# Nanobody variants against Spt4

The nanobody covered a short helix, a neighbouring strand and the adjoining loops of transcription elongation factor Spt4 from Thermococcaceae. All structures and binding changes here were computed by a predictive model, and none was measured.

Target sequence: MAKERACRHCHYITTEDRCPVCGSRDLSDDWFDLVIVLDVESRIAKKLRESIPEAAKVPGKYAIRVR

Starting binder: QVQLVESGGGLVQPGGSLRLSCAASGFPDNDYDLTWVRQAPGKGPEWIAVIDDHGTILRTDSTKGRFTISRDNAKNTLYLQMTSLKPEDTALYYCAKADLERLRLFLEYRGPGTQVTVSS

Co-folded model of the target and the binder:
């Protein structure tokens, strides 16, 4: 069963072996606090980008913390 | 006069489900972010989820994905769908307006809460 992992660069959550958003293979299964982005211009999406500039540029699931 | 009034709490057996509602009134428009928070006896408040003005959801790990936040802007109502309830979910559940601009969750307005008790 494929495990959801978060990209350490953009925090996108995927079951693939590399991040489909940024192409990184640096994925972690140790992530916390889910953001489900519907609109990349929403307040939560903008707030996430203040901490993680590469996050929430496309709709999808993102982790707030990745270890 | 902003008002938030929760409902839907009660006594439920472990493994059960509940849907909490929060009726919002007095907001001038839909440009506000809403959150669910719970507080169990003897514990500090525990943030569950936020939904913003465009429907983007932030969900904390506190409920391990068992609870789902949603909103119906036409009814000015916030929901928390709770499933697979456990005794440790016993708490006062309340909704509040969040202030995301201050770089942390800040509760500007809150309702009186609805009690959820999970016990056999």
């Amino acid at each position: 069963m494929a495990k959801e992992r978060a990209c350490r660069h953009c925090h996108y959550i995927t079951t693939e072996d590399r991040c489909p958003v940024c192409g990184s293979r640096d994925l972690s299964d140790d992530w916390f606090d889910l953001v489900i982005v519907l609109d990349v211009e929403s307040r939560i999406a903008k707030k996430l980008r203040e901490s993680i500039p590469e996050a929430a540029k496309v709709p999808g699931k993102y982790a707030i913390r990745v270890r | 006069q902003v008002q938030l009034v929760e409902s839907g709490g009660g006594l439920v057996q472990p493994g059960g489900s509940l849907r909490l509602s929060c009726a919002a009134s007095g907001f001038p428009d839909n440009d506000y972010d809403l959150t669910w928070v719970r507080q169990a006896p003897g514990k500090g408040p525990e943030w569950i989820a936020v939904i913003d003005d465009h429907g983007t959801i932030l969900r904390t790990d506190s409920t391990k994905g068992r609870f789902t936040i949603s909103r119906d802007n036409a009814k000015n109502t916030l929901y928390l769908q709770m499933t697979s309830l456990k005794p440790e979910d016993t708490a006062l559940y309340y909704c509040a307006k969040a202030d995301l601009e201050r770089l942390r969750l800040f509760l500007e307005y809150r309702g009186p809460g609805t009690q959820v008790t999970v016990s056999s």

Residues are numbered sequentially along each chain, without an antibody scheme. At the start, the binder's CDR2 lay along the target strand from L34 to V37, while all three CDRs met the target helix at R43 or I44. Each trial altered the incumbent, the best binder so far, and was compared with it.

## 1. D to T at position 99

Binder D99, in CDR3, had no lasting contact with the target. With T there, the binder was predicted to bind more tightly and became the incumbent. T99 made no stable contact either, but binder H54 gained a hydrogen bond to target D39, binder R59 met target L34, and binder L100 shifted from target I44 to K47. The benefit was probably indirect, through loop positioning.

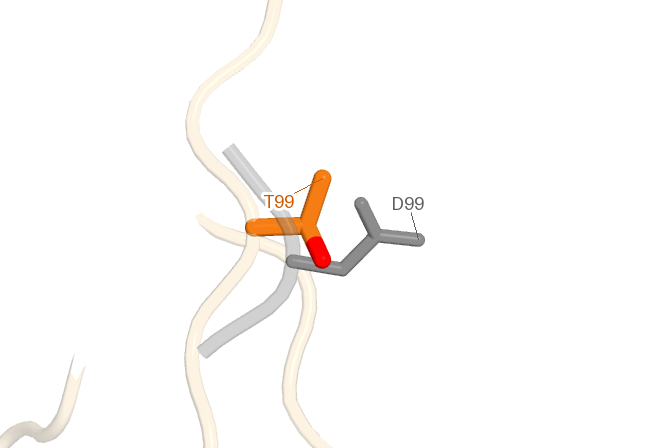
D to T at position 99, old side chain gray and new orange, with no target residue (otherwise blue) near enough to draw. Throughout, dashed lines are the polar contacts of just the one model drawn; only those that persist from model to model count as bonds in the text.

## 2. D to N at position 31

Binder D31, in CDR1, formed a salt bridge with target R43. Predicted affinity held about steady, and the incumbent stayed. Neutral N31 only grazed that arginine, so the bridge seemed dispensable, perhaps because binder D33 and D53 also paired with it.

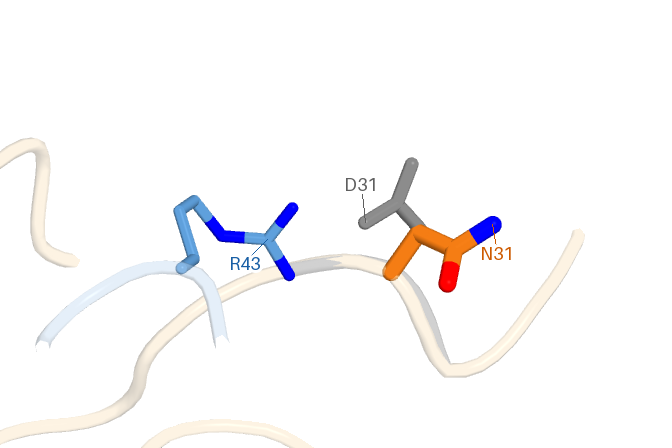
D to N at position 31, with target R43.

## 3. D to Y at position 33

Binder D33, in CDR1, lay against target R43 and formed a salt bridge with it. The computed outcome for target engagement was a loss. Y33 contacted target R43 and I44, while binder V50 lost its hold on the latter. Aromatic packing apparently could not replace the charge pair.

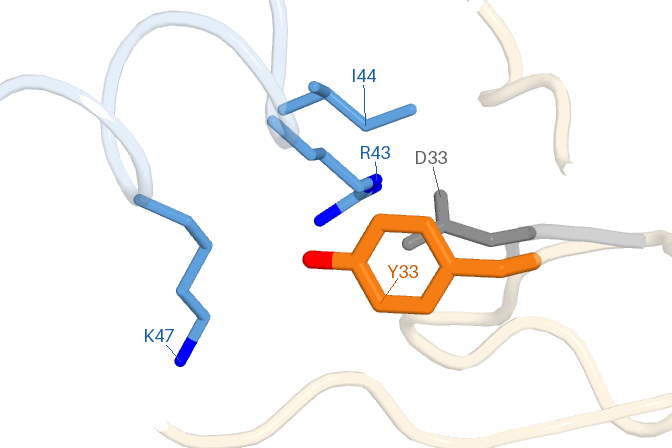
D to Y at position 33, with target R43, I44 and K47.

## 4. D to W at position 52 and L to W at position 100

Binder D52, in CDR2, hydrogen-bonded to target S42 and the backbone of R43 and I44, while binder L100 rested on target K47. Modelled binding was far weaker than the incumbent's. The variant could not be placed reliably. An aspartate suits the exposed backbone amides at the start of a helix, but neither swap was tested alone.

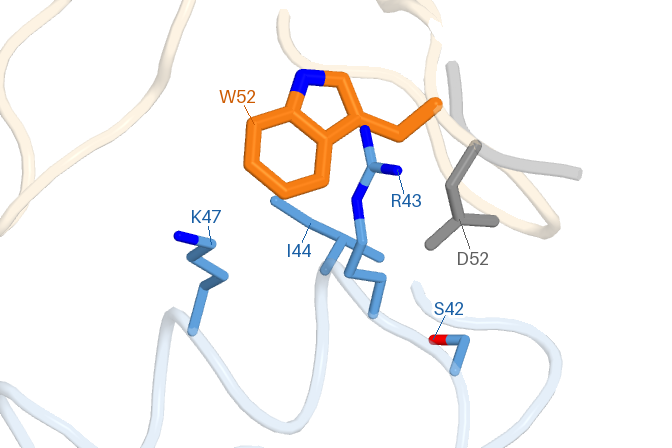
D to W at position 52, with target S42, R43, I44 and K47.

## 5. D to S at position 33 and L to I at position 100

Binder D33 paired with target R43, and binder L100 leaned on target K47. This variant was predicted to bind much more loosely. No dependable arrangement of the complex emerged. The missing charge, the altered branching in CDR3 or both may have been responsible.

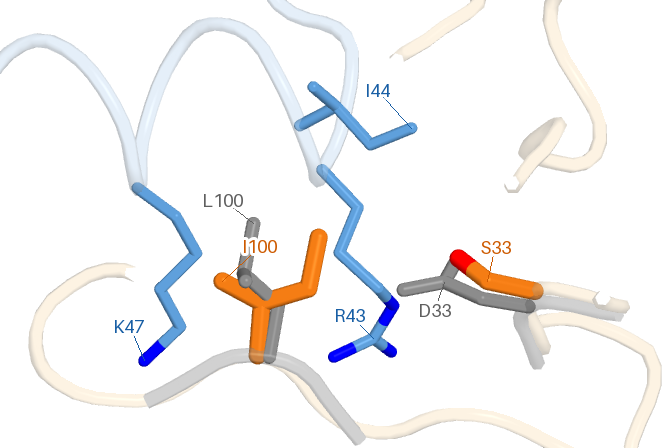
D to S at position 33 and L to I at position 100, with target R43, I44 and K47.

## 6. P to S at position 28

Binder P28, in CDR1, had no regular partner on the target. Expected affinity stayed about level, and the swap was not kept. S28 also lay outside the interface, which probably explained the indifference.

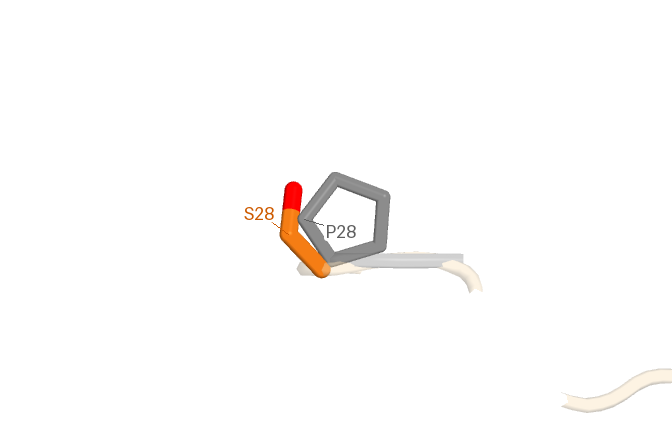
P to S at position 28, with no target residue near enough to draw.

## 7. L to P at position 105

Binder L105, in CDR3, made no persistent target contact. The predicted result was an improvement, giving a new incumbent. P105 stayed off the target, but binder L100 returned from target K47 to I44, binder L103 reached target K47, and the backbone of binder D61 hydrogen-bonded to target D33. Proline may have restrained the loop in a useful shape.

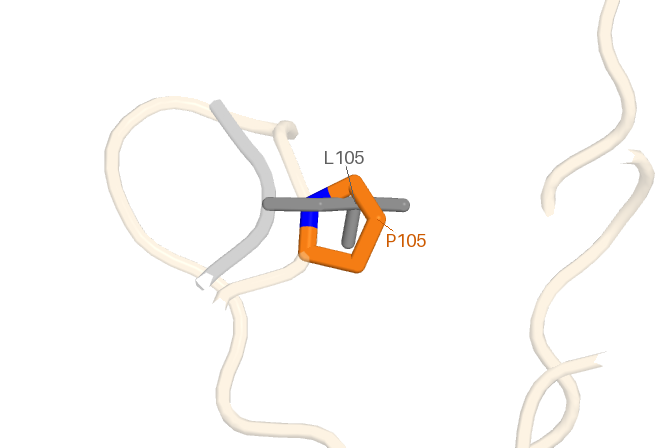
L to P at position 105, with no target residue within drawing range.

## 8. I to Y at position 51

Binder I51, in CDR2, only brushed target I44. The variant's computed hold on the target was much weaker. Y51 had no stable contact, binder H54 lost its hydrogen bond to target D39, and binder L58 left target V35, although binder D53 and L100 gained contacts. The larger ring may have distorted CDR2.

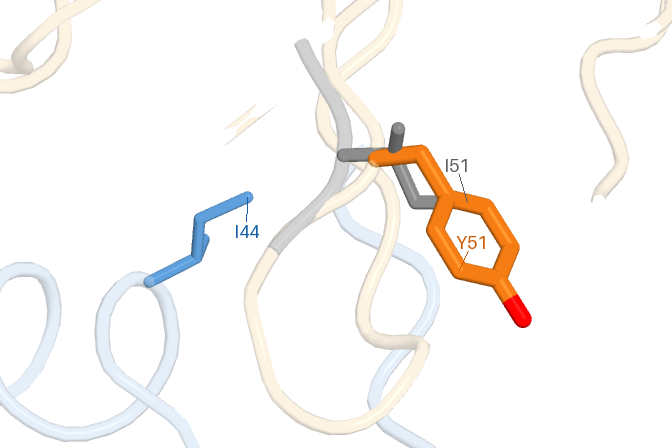
I to Y at position 51, with target I44.

## 9. T to I at position 56

Binder T56, in CDR2, nestled against target V37 and I44 and hydrogen-bonded to target S42 and the L38 backbone. With I, the binder was predicted to bind far more loosely. Its placement became uncertain. Isoleucine keeps the branching but adds bulk and lacks the hydroxyl, suggesting that this site needed a small hydrogen-bonding group.

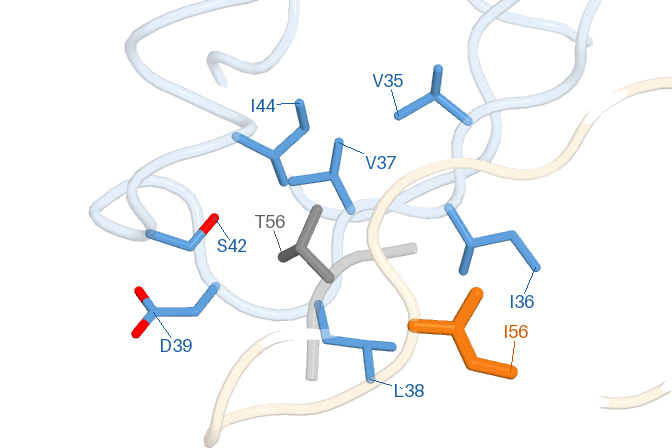
T to I at position 56, with target residues including V37, L38, S42 and I44.

## 10. L to D at position 103

Binder L103, in CDR3, sat against target K47, L48 and I64. Predicted affinity fell sharply. D103 kept no steady contact, probably because a short, charged side chain was poorly suited to this largely nonpolar patch, despite the nearby lysine.

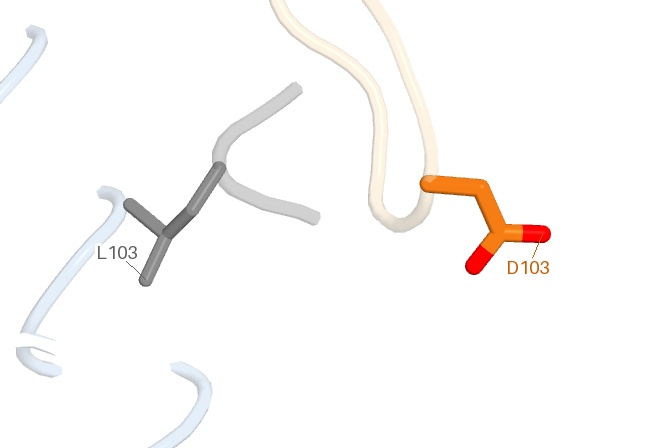
L to D at position 103, with the old binder overlaid on the new pose and no target residue near enough to draw.

## 11. Y to W at position 32

Binder Y32, in CDR1, made only glancing contact with target R43. The modelled effect on engagement was a loss. W32 touched the same residue just as lightly, so the contacts did not explain the result.

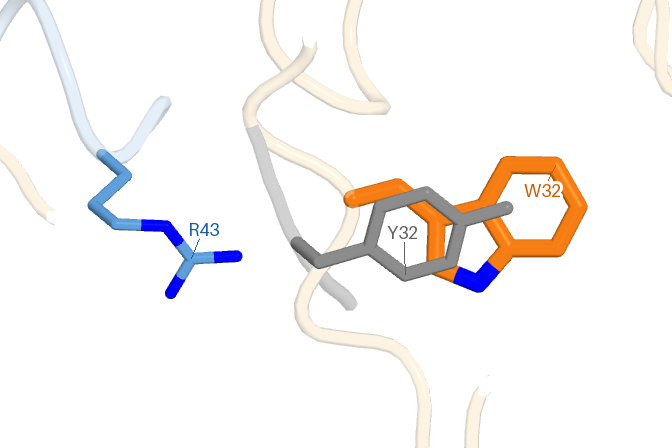
Y to W at position 32, with target R43.

## 12. D to N at position 31 and R to G at position 102

Binder D31 formed a salt bridge with target R43, while binder R102, in CDR3, had no settled contact. Predicted binding was stronger, and both swaps entered the incumbent. N31 and G102 only skimmed target R43 and K47, respectively. Binder T56 gained a hydrogen bond to the target D39 backbone and binder L100 added target K47, while binder L58 left target V35.

The swap at 31 had been neutral on an earlier incumbent, which hinted at a role for glycine, perhaps by removing positive charge near the target's lysine. However, G102 was never tested alone.

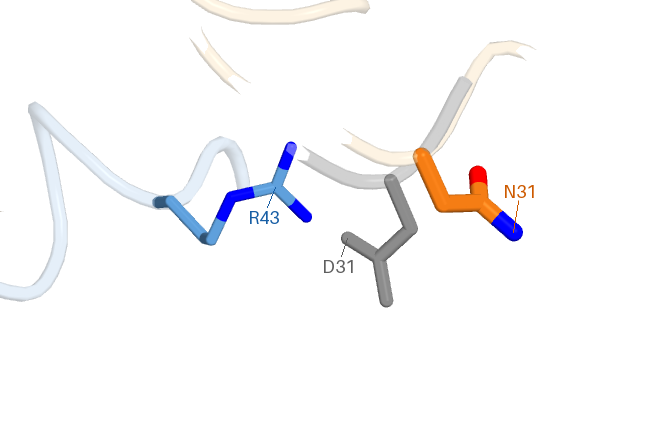
D to N at position 31, with target R43.

## 13. L to S at position 58 and L to N at position 100

Binder L58, in CDR2, covered target I44 and I64, and binder L100 covered target I44 and K47. The variant was predicted to bind much more loosely. It had no trustworthy bound position. Two polar replacements probably removed the nonpolar cover around target I44, though their shares could not be separated.

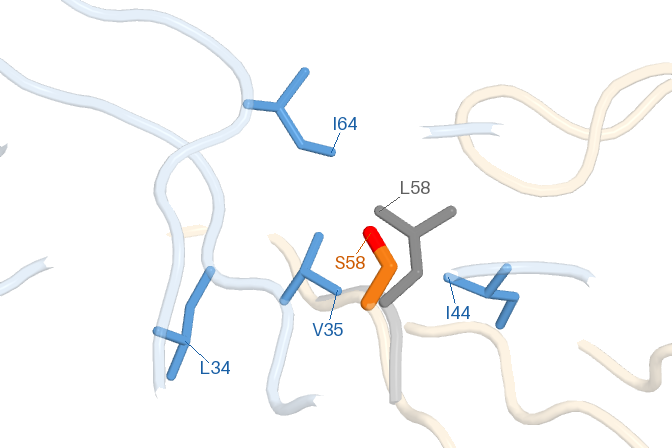
L to S at position 58, with target L34, V35, I44 and I64.

## 14. N to W at position 31 and L to W at position 103

Binder N31 grazed target R43, and binder L103 contacted target K47, L48 and I64. Computed affinity fell. Both tryptophans kept those partners, and the binder G102 backbone gained a hydrogen bond to target K47. However, binder H54 and T56 lost hydrogen bonds to target D39, and binder L58 left target I44. Bulk at either site may have displaced CDR2.

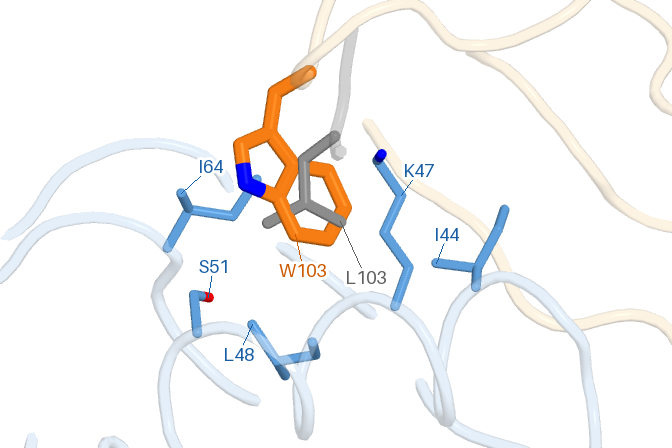
L to W at position 103, with target I44, K47, L48, S51 and I64.

## 15. Y to D at position 32

Binder Y32 still only brushed target R43. The predicted outcome was a loss of binding. D32 likewise grazed the arginine and formed no salt bridge. As tryptophan had also fared worse, tyrosine may have supported the shape of CDR1.

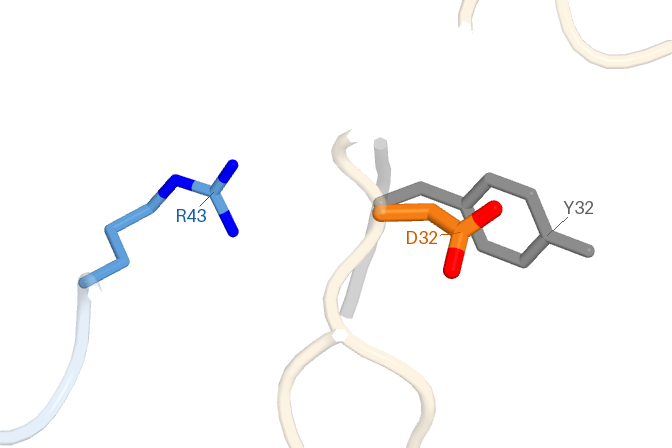
Y to D at position 32, with target R43.

## 16. P to S at position 28

Binder P28 remained without a stable target contact. Modelled binding was about as strong as the incumbent's, and proline stayed. S28 again found no partner, consistent with a position outside the interface.

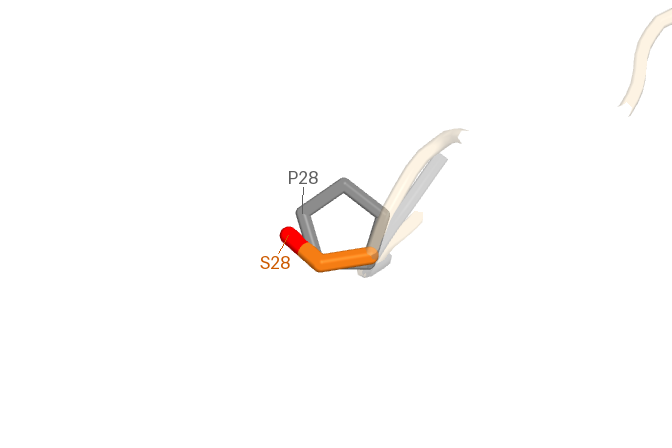
P to S at position 28, with no target residue close enough to show.

## 17. L to D at position 100

Binder L100 lay across target I44 and K47. With D, the binder was predicted to bind far more loosely. D100 contacted target R43 and K47 without forming salt bridges, and binder L58 regained target V35. Neither change seemed to repay the lost nonpolar contact with target I44.

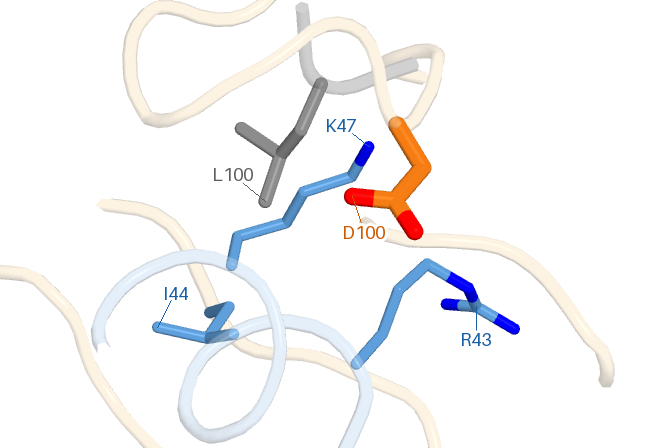
L to D at position 100, with target R43, I44 and K47.

## 18. R to W at position 59

Binder R59, in CDR2, shared a backbone hydrogen bond with target L34. Expected affinity dropped steeply. W59 kept that bond and added packing against target L34 and I36, while the backbone of binder D61 lost its hydrogen bond to target D33. The ring may have disturbed this edge of the interface, but the contacts did not explain so large a drop.

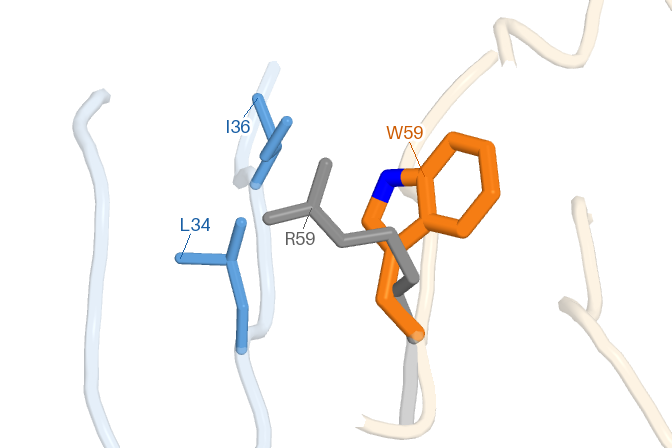
R to W at position 59, with target L34 and I36.

## Final design and target preferences

The best design came from trial 12 and carried N31, T99, G102 and P105. Its predicted binding was far better than the start's, with moderate confidence in the interface.

Final binder: QVQLVESGGGLVQPGGSLRLSCAASGFPDNNYDLTWVRQAPGKGPEWIAVIDDHGTILRTDSTKGRFTISRDNAKNTLYLQMTSLKPEDTALYYCAKATLEGLRPFLEYRGPGTQVTVSS

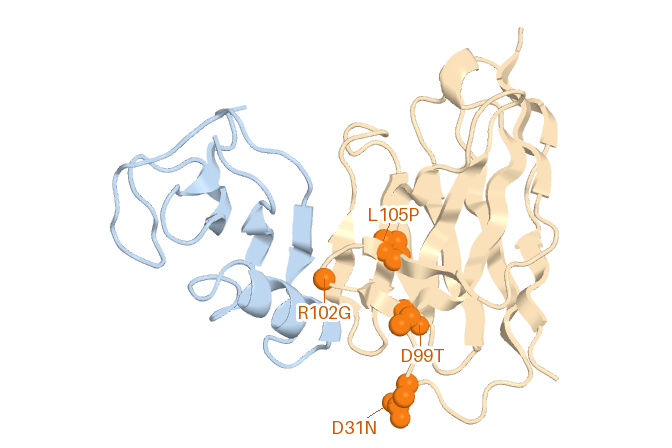
The final complex, target pale blue and binder pale orange, with side chains that differ from the start as orange spheres.

The predictions favored a CDR2 paired with the target strand through the backbones of binder I57 and R59, with small hydrogen-bonding side chains, D52 and T56, beside target S42. They favored an acid at binder position 33 facing target R43, which binder D53 also engaged. Binder leucines 58, 100 and 103 suited the patch formed by target I44, K47, L48 and I64, though positions 52 and 58 were changed only in double swaps.

The retained swaps all lay at positions with little direct contact in the final design, and probably helped by adjusting CDR3. The predictions disfavored acids at binder positions 100 and 103, isoleucine at 56, either tested replacement of Y32, and large aromatics at 33, 51 and 59, even where they added contacts.